The target is a helicase from Pseudomonas, possibly a single domain of it: MAEGRARCRTALGARDGIAAKNLLGAILNEGGLAREAIGRIQVRDSFSLVELPEDGLERLLTKLKDTRVAGKQLKLRRYRED

The starting antibody Fv, with each chain numbered sequentially: VH: QVQLKESGPGLVAPSQSLSITCTVSGFSLTSDSVNWVRQPPGKGLEWLGMIKSRGTTRYNSALKSRLSISKDNSKSQVFLKMNSLHTDDTARYYCARSLYGAMDYWGQGTTLTVSS VL: DIQMTQSPASLSASVGETVTITCRASGNIDSFLAWYQQKQGKSPQLLVYYAKYLADGVPSRFSGSGSGTQYSLKINSLQPEDFGSYYCQHFRYYPETFGGGTKLEIK

Computed backbone of the complex, before any changes:
């Protein structure tokens, strides 16, 4: 994970209709980020991980609190690893 | 609404220590990182270091043995300490908020003069 | 550590002209670059982040470009309020570093 980013998790995965493209698009559009600010996206069957900037992360997660992807609420939160 | 303001001693003798306080408002130190940058008279900008929202610090490689950055989240204050001052440390010192690694809001700066 | 080489160190231009300021990084910074404007006696202000995105309130006559190790700031149709100093800064790795600056003066 690149320095200056935090890993975040949603309980939505490929089984919910998540793909890297629609997850990225939702975060860019509703979060108001430059594409370069978003790091690695990993879509698993039942959850997904995304690297987001640590600077301003709580403001970003608040902006995304009601965001939906594939018709379901994203509920993105910091993943506890660092 | 976001504001940062530096406060320091103004004049300090060589070999002494510097302590500058950055007081912030309009954002929380638990959410955002803060940088320290200095500018000698008539010269360019030099990054000194930063403290991340979760408390990790990073320092300019050339100055790291003399620098310490800390904060008090509840008082909305970030502190810069620099030991073993030289006349070359004479500069305007700024604190600035990070936005994804860039610095979107800057304080007005405070001048430090290191002189006998 | 990454060193930023900024050029020119100074530049004179007339109102209405287009000017370009460049920065070269000593290693790949992957567009992790910002540009700042500093008017005399004032604090720096963010103009561009991630090489090409304008900060809020920055006029569209400013544009950033580049990738890898080569980056440029372009000012179209120069206005009297644009003169001052300009700095690039990378934030790809710690420590972050600034270019040496460009003083832009109006003829």
């Amino acid at each position: 994970m690149a320095e200056g980013r935090a890993r975040c998790r949603t309980a939505l995965g490929a089984r919910d209709g998540i793909a890297a493209k629609n997850l990225l698009g939702a975060i860019l559009n509703e979060g108001g980020l430059a594409r370069e600010a978003i790091g690695r996206i990993q879509v698993r069957d039942s959850f997904s991980l995304v690297e987001l900037p640590e600077d301003g992360l709580e403001r970003l997660l608040t902006k995304l609190k009601d965001t939906r992807v594939a018709g379901k609420q994203l509920k993105l939160r910091r993943y506890r690893e660092d | 609404q976001v504001q940062l303001k530096e406060s320091g001693p103004g004049l300090v003798a060589p070999s002494q220590s510097l302590s500058i306080t950055c007081t912030v408002s309009g954002f929380s130190l638990t959410s955002d990182s803060v940088n320290w940058v200095r500018q000698p008279p008539g010269k360019g900008l030099e990054w000194l270091g930063m403290i991340k929202s979760r408390g990790t610090t990073r320092y300019n490689s050339a100055l790291k043995s003399r620098l310490s950055i800390s904060k008090d989240n509840s008082k909305s204050q970030v502190f810069l300490k620099m030991n073993s001052l030289h006349t070359d440390d004479t500069a305007r010192y700024y604190c600035a908020r990070s936005l994804y690694g860039a610095m979107d809001y800057w304080g007005q700066g405070t001048t430090l003069t290191v002189s006998s | 550590d990454i060193q930023m080489t900024q050029s020119p160190a100074s530049l004179s231009a007339s109102v209405g002209e287009t000017v370009t300021i460049t920065c070269r990084a000593s290693g790949n910074i992957d567009s992790f670059l910002a540009w700042y404007q500093q008017k005399q006696g004032k604090s720096p202000q963010l103009l561009v982040y991630y090489a090409k995105y304008l900060a809020d309130g920055v006029p569209s006559r400013f544009s950033g470009s580049g990738s890898g190790t080569q980056y440029s700031l372009k000012i179209n149709s120069l206005q009297p309020e644009d003169f001052g100093s300009y700095y690039c800064q990378h934030f790809r790795y710690y420590p972050e570093t600034f270019g040496g600056g460009t003083k832009l003066e109006i003829k």

All structures and binding effects described here, however plausible, are computed rather than measured.

## Candidate 1: heavy-chain 33, 58 and 99

Heavy-chain S33→D, R58→T and L99→I together make predicted binding much weaker. Originally, S33 hydrogen-bonds to target D55, R58 grazes target E3, and L99 has no consistent contact. The variant cannot be placed reliably on the target. Repulsion between the new aspartate and target D55 is a plausible cause, but the substitutions are not separated. The starting design remains the incumbent, the best so far.

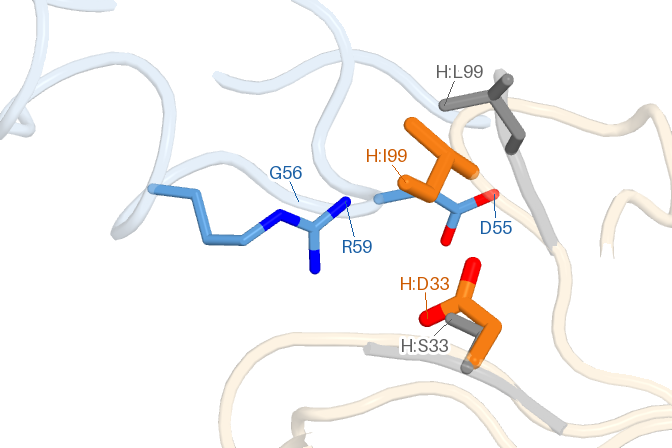
Heavy-chain L99→I and S33→D are overlaid on the earlier pose near target D55, G56 and R59, with old side chains gray, new ones orange and target residues blue. Dashes in these pictures mark polar contacts in a single prediction; the text follows the consensus of the predictions, so the two can differ.

## Candidate 2: heavy-chain 31 and 98

With heavy-chain S31→R and S98→D, predicted binding is about the same. S31 shares a backbone hydrogen bond with target G56, and S98 rests against target D55. Neither replacement holds a steady contact, and the antibody sits differently, which may offset the losses. The incumbent stays.

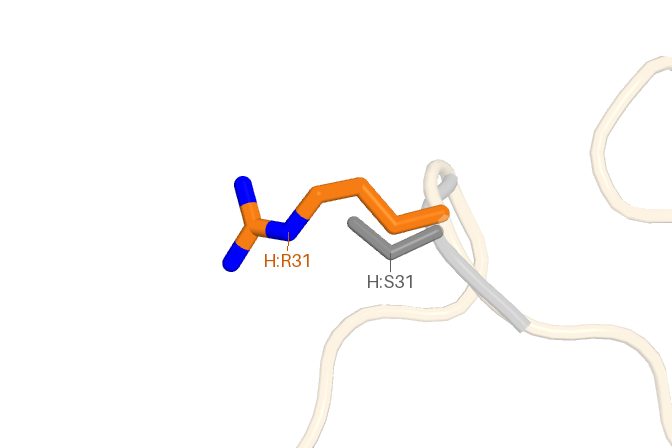
Heavy-chain S31→R is shown with the old binder laid onto the new pose and no target residue close enough to draw.

## Candidate 3: heavy-chain 100

Heavy-chain Y100→G leaves predicted binding essentially unchanged. The ring's packing against target L33 and P53 disappears, but the glycine backbone hydrogen-bonds to target D55. Heavy-chain S33 also gains a backbone bond to that aspartate, and heavy-chain K52 forms a salt bridge with target E3. These polar gains may compensate for the missing ring. The substitution is not kept.

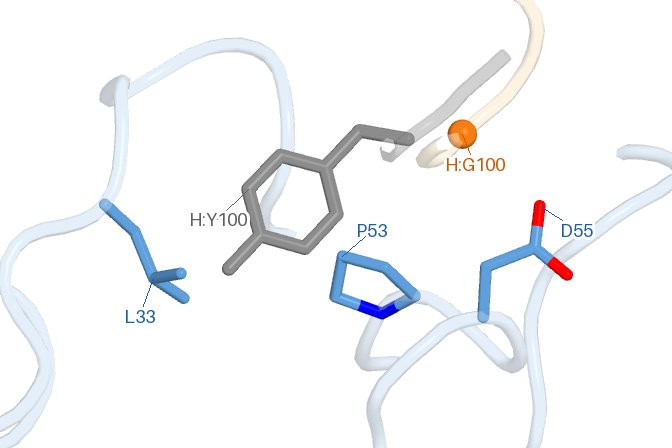
Heavy-chain Y100→G is shown with target L33, P53 and D55.

## Candidate 4: heavy-chain 54, light-chain 49 and 50

Predicted binding is much weaker when heavy-chain R54→Q joins light-chain Y49→I and Y50→R. In the incumbent, R54 lies against target R78, the framework residue Y49 brushes target A34, and Y50 covers target A34, E36 and A37. No dependable pose emerges for the variant. Arginine may suit that partly nonpolar patch less well than a flat ring, though any of the three substitutions could be responsible. All are dropped.

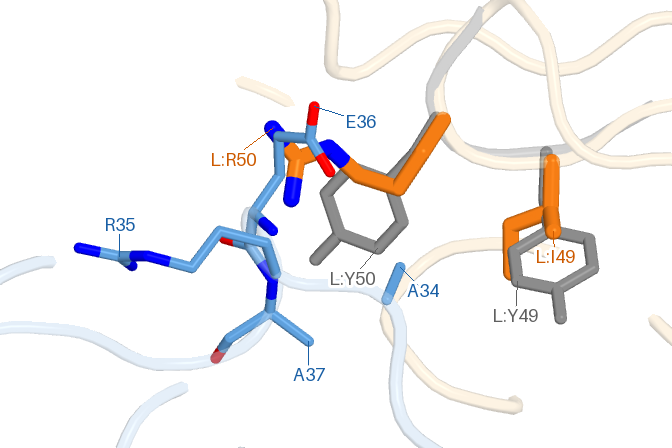
Light-chain Y50→R and Y49→I are overlaid on the earlier pose beside target A34, R35, E36 and A37.

## Candidate 5: heavy-chain 32

Heavy-chain D32→L gives much weaker predicted binding. The aspartate forms a salt bridge with target R59, which leucine cannot do, and the variant's placement becomes uncertain. Because this substitution comes alone, it suggests that the charge pair is an important anchor. D32 stays.

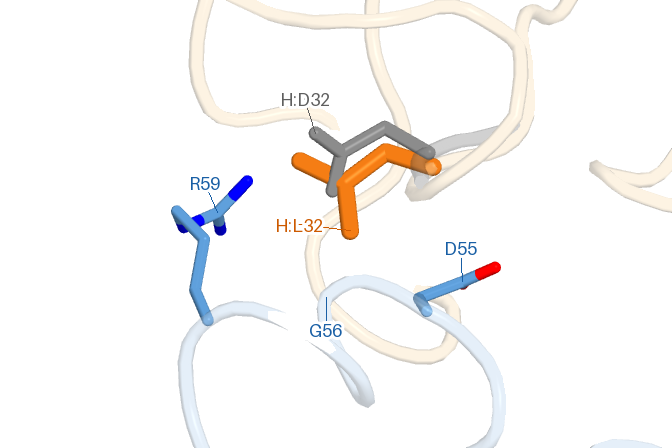
Heavy-chain D32→L is overlaid on the earlier pose near target D55, G56 and R59.

## Candidate 6: heavy-chain 97

After heavy-chain R97→Y, predicted binding is far weaker. R97 sits close to target R59, so removing its positive charge might seem helpful, yet the variant has no trustworthy pose. The contacts do not explain this; perhaps the arginine supports the CDR-H3 loop from its base. The incumbent stands.

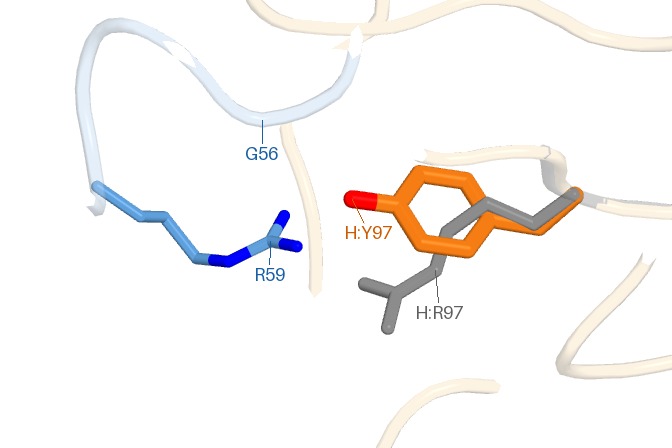
Heavy-chain R97→Y is superimposed on the earlier pose with target G56 and R59.

## Candidate 7: heavy-chain 54

The charge reversal heavy-chain R54→E makes predicted binding much weaker. R54 packs against target R78 despite their shared charge, and glutamate could in principle form a salt bridge there. Instead, no reliable complex emerges. Arginines can stack, and nearby acidic target residues such as E54 may repel a glutamate, so the wider neighborhood probably matters. R54 is retained.

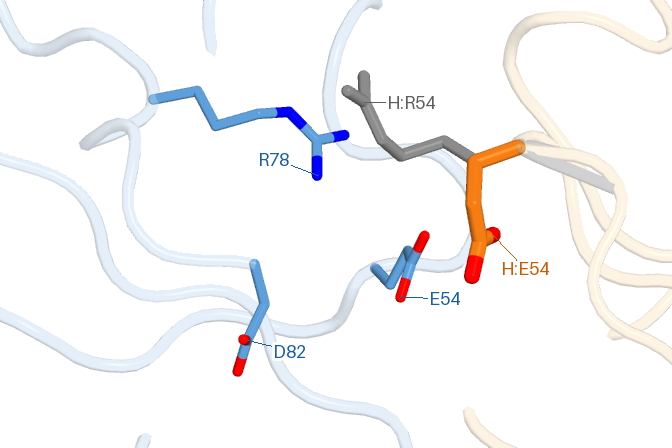
Heavy-chain R54→E is overlaid on the earlier pose with target E54, R78 and D82.

## Candidate 8: heavy-chain 97

Heavy-chain R97→P yields far weaker predicted binding. Like tyrosine, proline removes the positive charge near target R59 and leaves the pose unresolved. Proline also constrains the backbone, but the similar result from such different replacements suggests a structural role for arginine itself. The incumbent is unchanged.

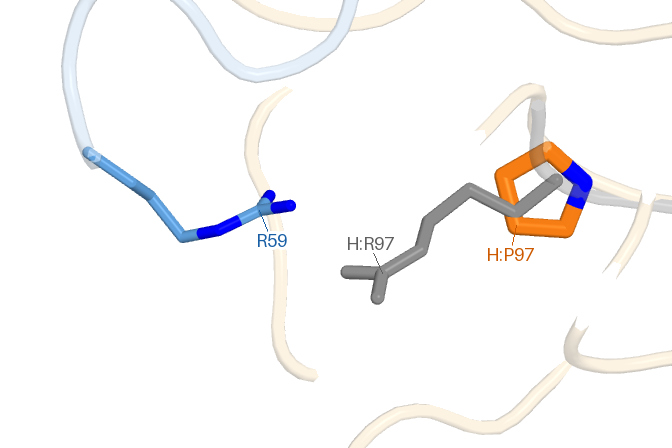
Heavy-chain R97→P is superimposed on the earlier pose beside target R59.

## Candidate 9: light-chain 93

Predicted binding holds about level with light-chain Y93→F. Neither ring touches the target consistently, so the hydroxyl appears dispensable. A salt bridge appears elsewhere, between heavy-chain K52 and target E54, without evident benefit. The tyrosine stays.

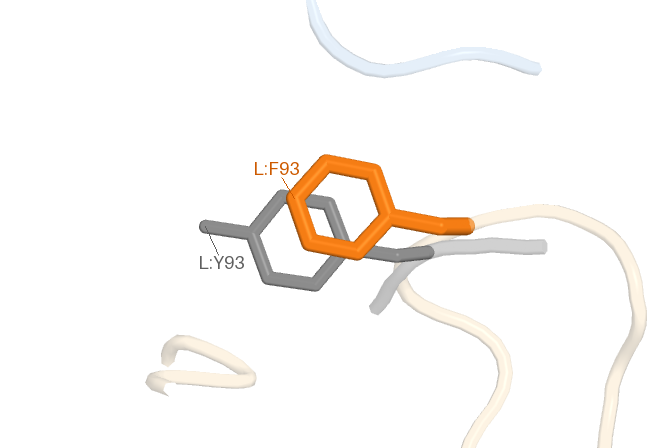
Light-chain Y93→F is shown with no target residue near enough to draw.

## Candidate 10: heavy-chain 100

Heavy-chain Y100→F makes little difference to predicted binding. The ring still meets target L33 and trades target P53 for L60. Heavy-chain R54 gains a salt bridge to target E81, and light-chain R92 and Y94 gain hydrogen bonds to target A2 and E3, while heavy-chain S98 loses its packing on target D55. Added contacts thus need not improve a design, and the incumbent remains.

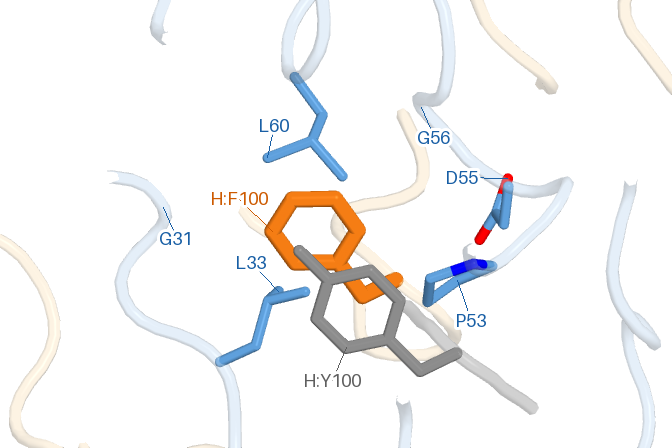
Heavy-chain Y100→F is shown among target residues including L33, P53, D55 and L60.

## Candidate 11: heavy-chain 33 and 101, light-chain 32

Combining heavy-chain S33→K and G101→Y with light-chain F32→I gives weaker predicted binding. S33 and the G101 backbone both hydrogen-bond to target D55, while F32 only skims target R5 and E36. The variant's contacts cannot be assigned with confidence. Larger side chains may crowd target D55 despite lysine's complementary charge, but no single cause is isolated. None is adopted.

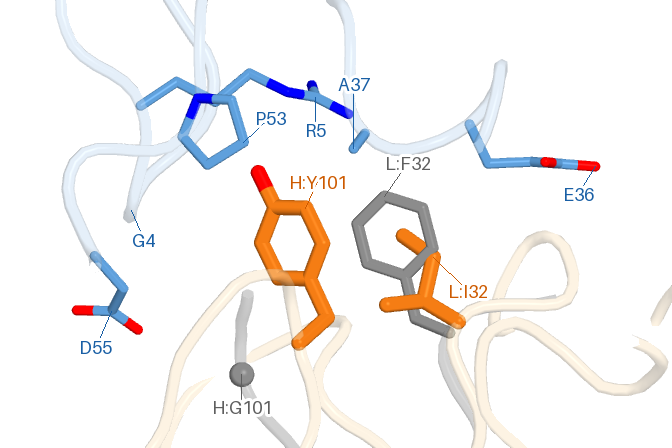
Heavy-chain G101→Y and light-chain F32→I are overlaid on the earlier pose near target residues including R5, E36, P53 and D55.

## Candidate 12: light-chain 32

With light-chain F32→H, predicted binding is stronger. Phenylalanine lightly touches target R5 and E36, and histidine merely brushes R5, so the local contacts explain little. Elsewhere, heavy-chain S98 and the heavy-chain S33 backbone gain hydrogen bonds to target D55, and heavy-chain K52 pairs with target E3, though some packing is lost, including on target L33 and A34. The smaller, more polar ring may let the interface settle differently. This candidate becomes the incumbent.

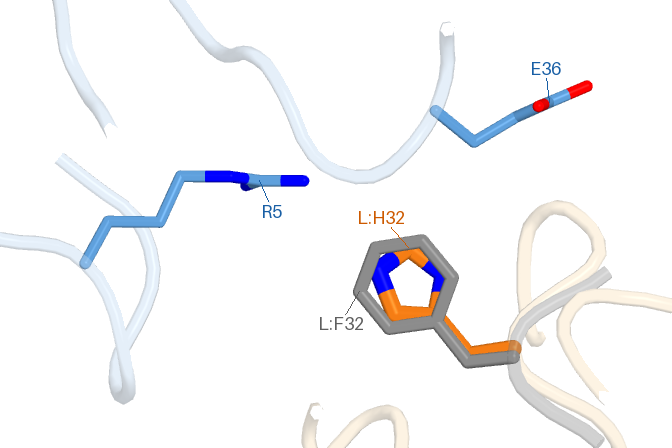
Light-chain F32→H is shown with target R5 and E36.

## Candidate 13: light-chain 50

Light-chain Y50→V results in weaker predicted binding. Tyrosine lies against target E36 and A37, whereas valine meets target A34 and E36. Some packing appears elsewhere, but the salt bridge from heavy-chain K52 to target E3 is lost. A short, branched side chain probably covers the start of this target helix less well than a broad ring. Y50 stays.

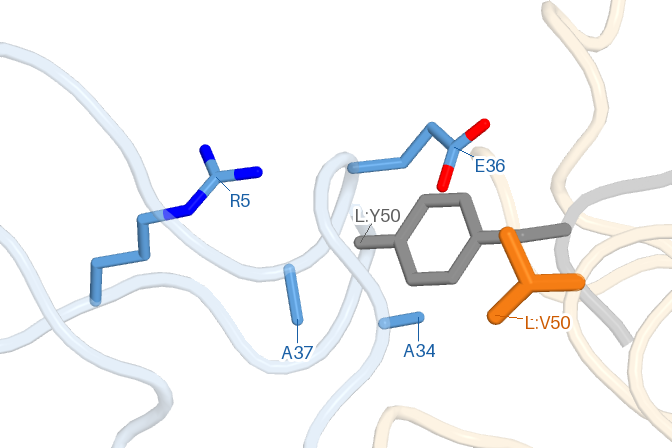
Light-chain Y50→V is shown with target R5, A34, E36 and A37.

## Candidate 14: heavy-chain 31, light-chain 32 and 53

Predicted binding is weaker for heavy-chain S31→D together with light-chain H32→F and Y53→K. D31 loses the serine's backbone bond to target G56, and the restored F32 packs against target M1 and E36. K53 meets target G32, giving up the tyrosine's packing on target A34 and E36 and its hydrogen bond to E36. The pose also shifts. Undoing the helpful histidine and losing hydrogen bonds may both contribute. The incumbent holds.

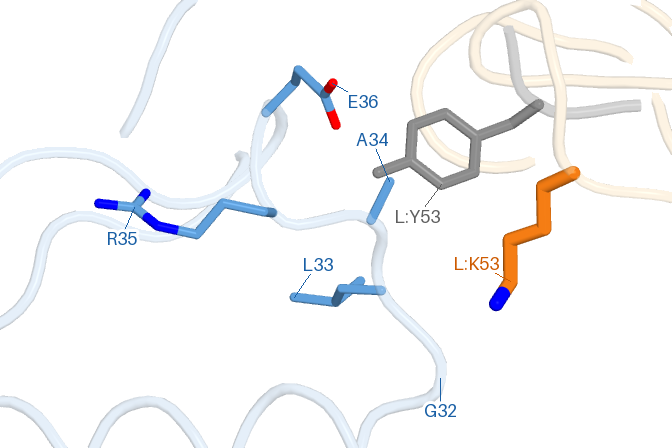
Light-chain Y53→K is shown beside target G32, L33, A34, R35 and E36.

## Candidate 15: heavy-chain 52, light-chain 96

Pairing heavy-chain K52→Y with light-chain E96→R makes predicted binding stronger. Heavy-chain position 52 exchanges its salt bridge with target E3 for packing against target E54 and D55. E96 has no steady contact, whereas R96 forms a salt bridge with target D55. Heavy-chain S53 and R54 also engage target E58, while hydrogen bonds to target G56 are lost. A ring over the acidic loop and a positive charge beside it both make chemical sense, though their contributions cannot be separated. Both are carried forward.

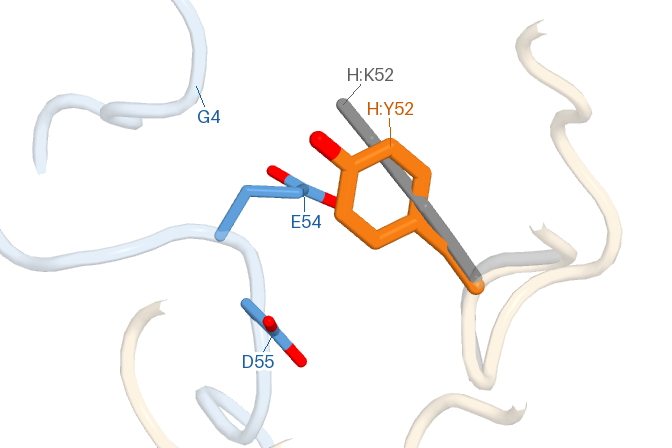
Heavy-chain K52→Y is shown near target G4, E54 and D55, with the old binder laid onto the new pose.

## Candidate 16: heavy-chain 103, light-chain 92 and 94

Heavy-chain M103→L with light-chain R92→F and Y94→F gives stronger predicted binding. Where R92 hardly reaches the target, F92 packs against target M1 and A2 and shares a backbone hydrogen bond with target E3. F94 keeps the tyrosine's backbone bond to E3 and adds packing there. Light-chain R96 trades its salt bridge with target D55 for a bond to the target E3 backbone. Position 103 has no steady contact before or after. A closer fit to the target's N-terminal segment is a likely explanation, although an indirect effect of L103 is possible. All three enter the incumbent.

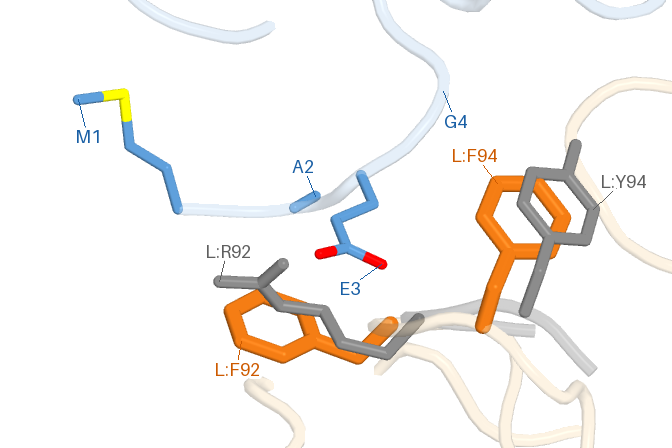
Light-chain R92→F and Y94→F are shown with target M1, A2, E3 and G4.

## Candidate 17: heavy-chain 33

Predicted binding is stronger with heavy-chain S33→A. Serine's hydrogen bond to target D55 gives way to simple packing. That aspartate has other partners in CDR-H3, so the hydroxyl may not repay the cost of burying it. A preference for a small, uncharged residue would also fit the earlier aspartate and lysine candidates, though both carried other substitutions. Alanine is kept.

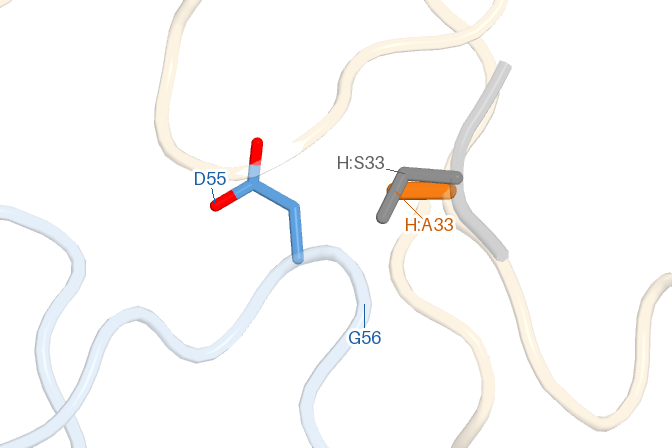
Heavy-chain S33→A is shown with target D55 and G56.

## Candidate 18: heavy-chain 99, light-chain 50 and 94

Together, heavy-chain L99→V and light-chain Y50→M and F94→A make predicted binding much weaker. Position 99 remains marginal, and M50 touches target A34, E36 and A37 as tyrosine does. A94, however, loses the phenylalanine's packing on target E3 and G4 and its backbone bond to E3. Light-chain R96 also releases the target E3 backbone, and heavy-chain Y100 loses a backbone bond to target D55. New salt bridges to target E3 and D55 apparently do not compensate. The missing ring at 94 is the most visible suspect, without being isolated. The incumbent stays.

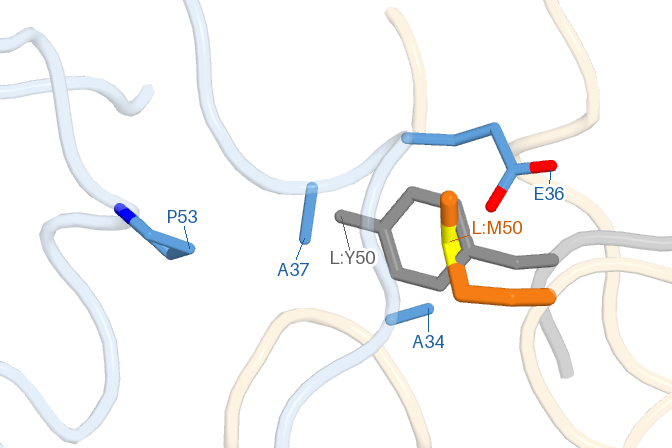
Light-chain Y50→M is shown with target A34, E36, A37 and P53.

## The resulting design

The best design carries heavy-chain S33→A, K52→Y and M103→L, and light-chain F32→H, R92→F, Y94→F and E96→R. Its predicted binding is much stronger than that of the starting antibody, and its interface is modelled with confidence.

Its sequence: VH: QVQLKESGPGLVAPSQSLSITCTVSGFSLTSDAVNWVRQPPGKGLEWLGMIYSRGTTRYNSALKSRLSISKDNSKSQVFLKMNSLHTDDTARYYCARSLYGALDYWGQGTTLTVSS VL: DIQMTQSPASLSASVGETVTITCRASGNIDSHLAWYQQKQGKSPQLLVYYAKYLADGVPSRFSGSGSGTQYSLKINSLQPEDFGSYYCQHFFYFPRTFGGGTKLEIK

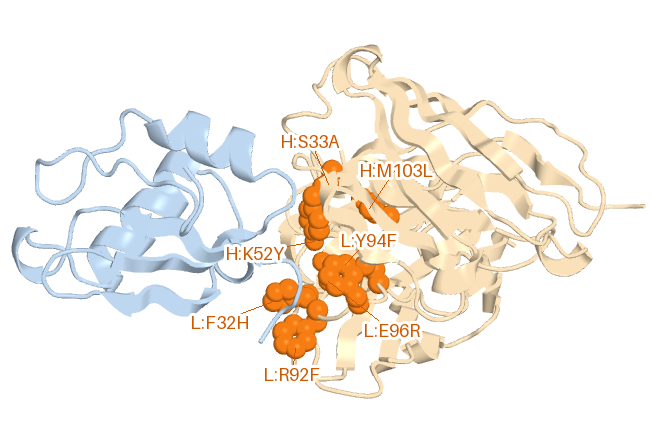
The whole final complex shows the target in pale blue and the binder in pale orange, with side chains that differ from the start as orange spheres.

Around target D55, the predictions favor a small alanine at heavy-chain 33 and hydrogen bonds from heavy-chain S98 and the backbones of heavy-chain Y100 and G101. The ring at 100 appears replaceable, at least in the starting design. Heavy-chain Y52, lying over target E54 and D55, is favored jointly with light-chain R96. Nearby, the predictions favor an acidic heavy-chain D32 facing target R59, and arginines at heavy-chain 54 and 97 despite their positive neighbors; in the final complex, R54 pairs with target E58 and E81.

On the light chain, the predictions favor rings: phenylalanines at 92 and 94 along target M1 to G4, histidine at 32 beside target A2 and R5, and tyrosines at 50 and 53 over the patch around target A34 and E36. They argue against removing the heavy-chain D32 charge, replacing those arginines merely to relieve apparent repulsion, or shrinking light-chain Y50. Less certainly, since the evidence comes from combined substitutions, they also disfavor stripping the ring from light-chain 94 and placing bulky or charged side chains at heavy-chain 33 and 101.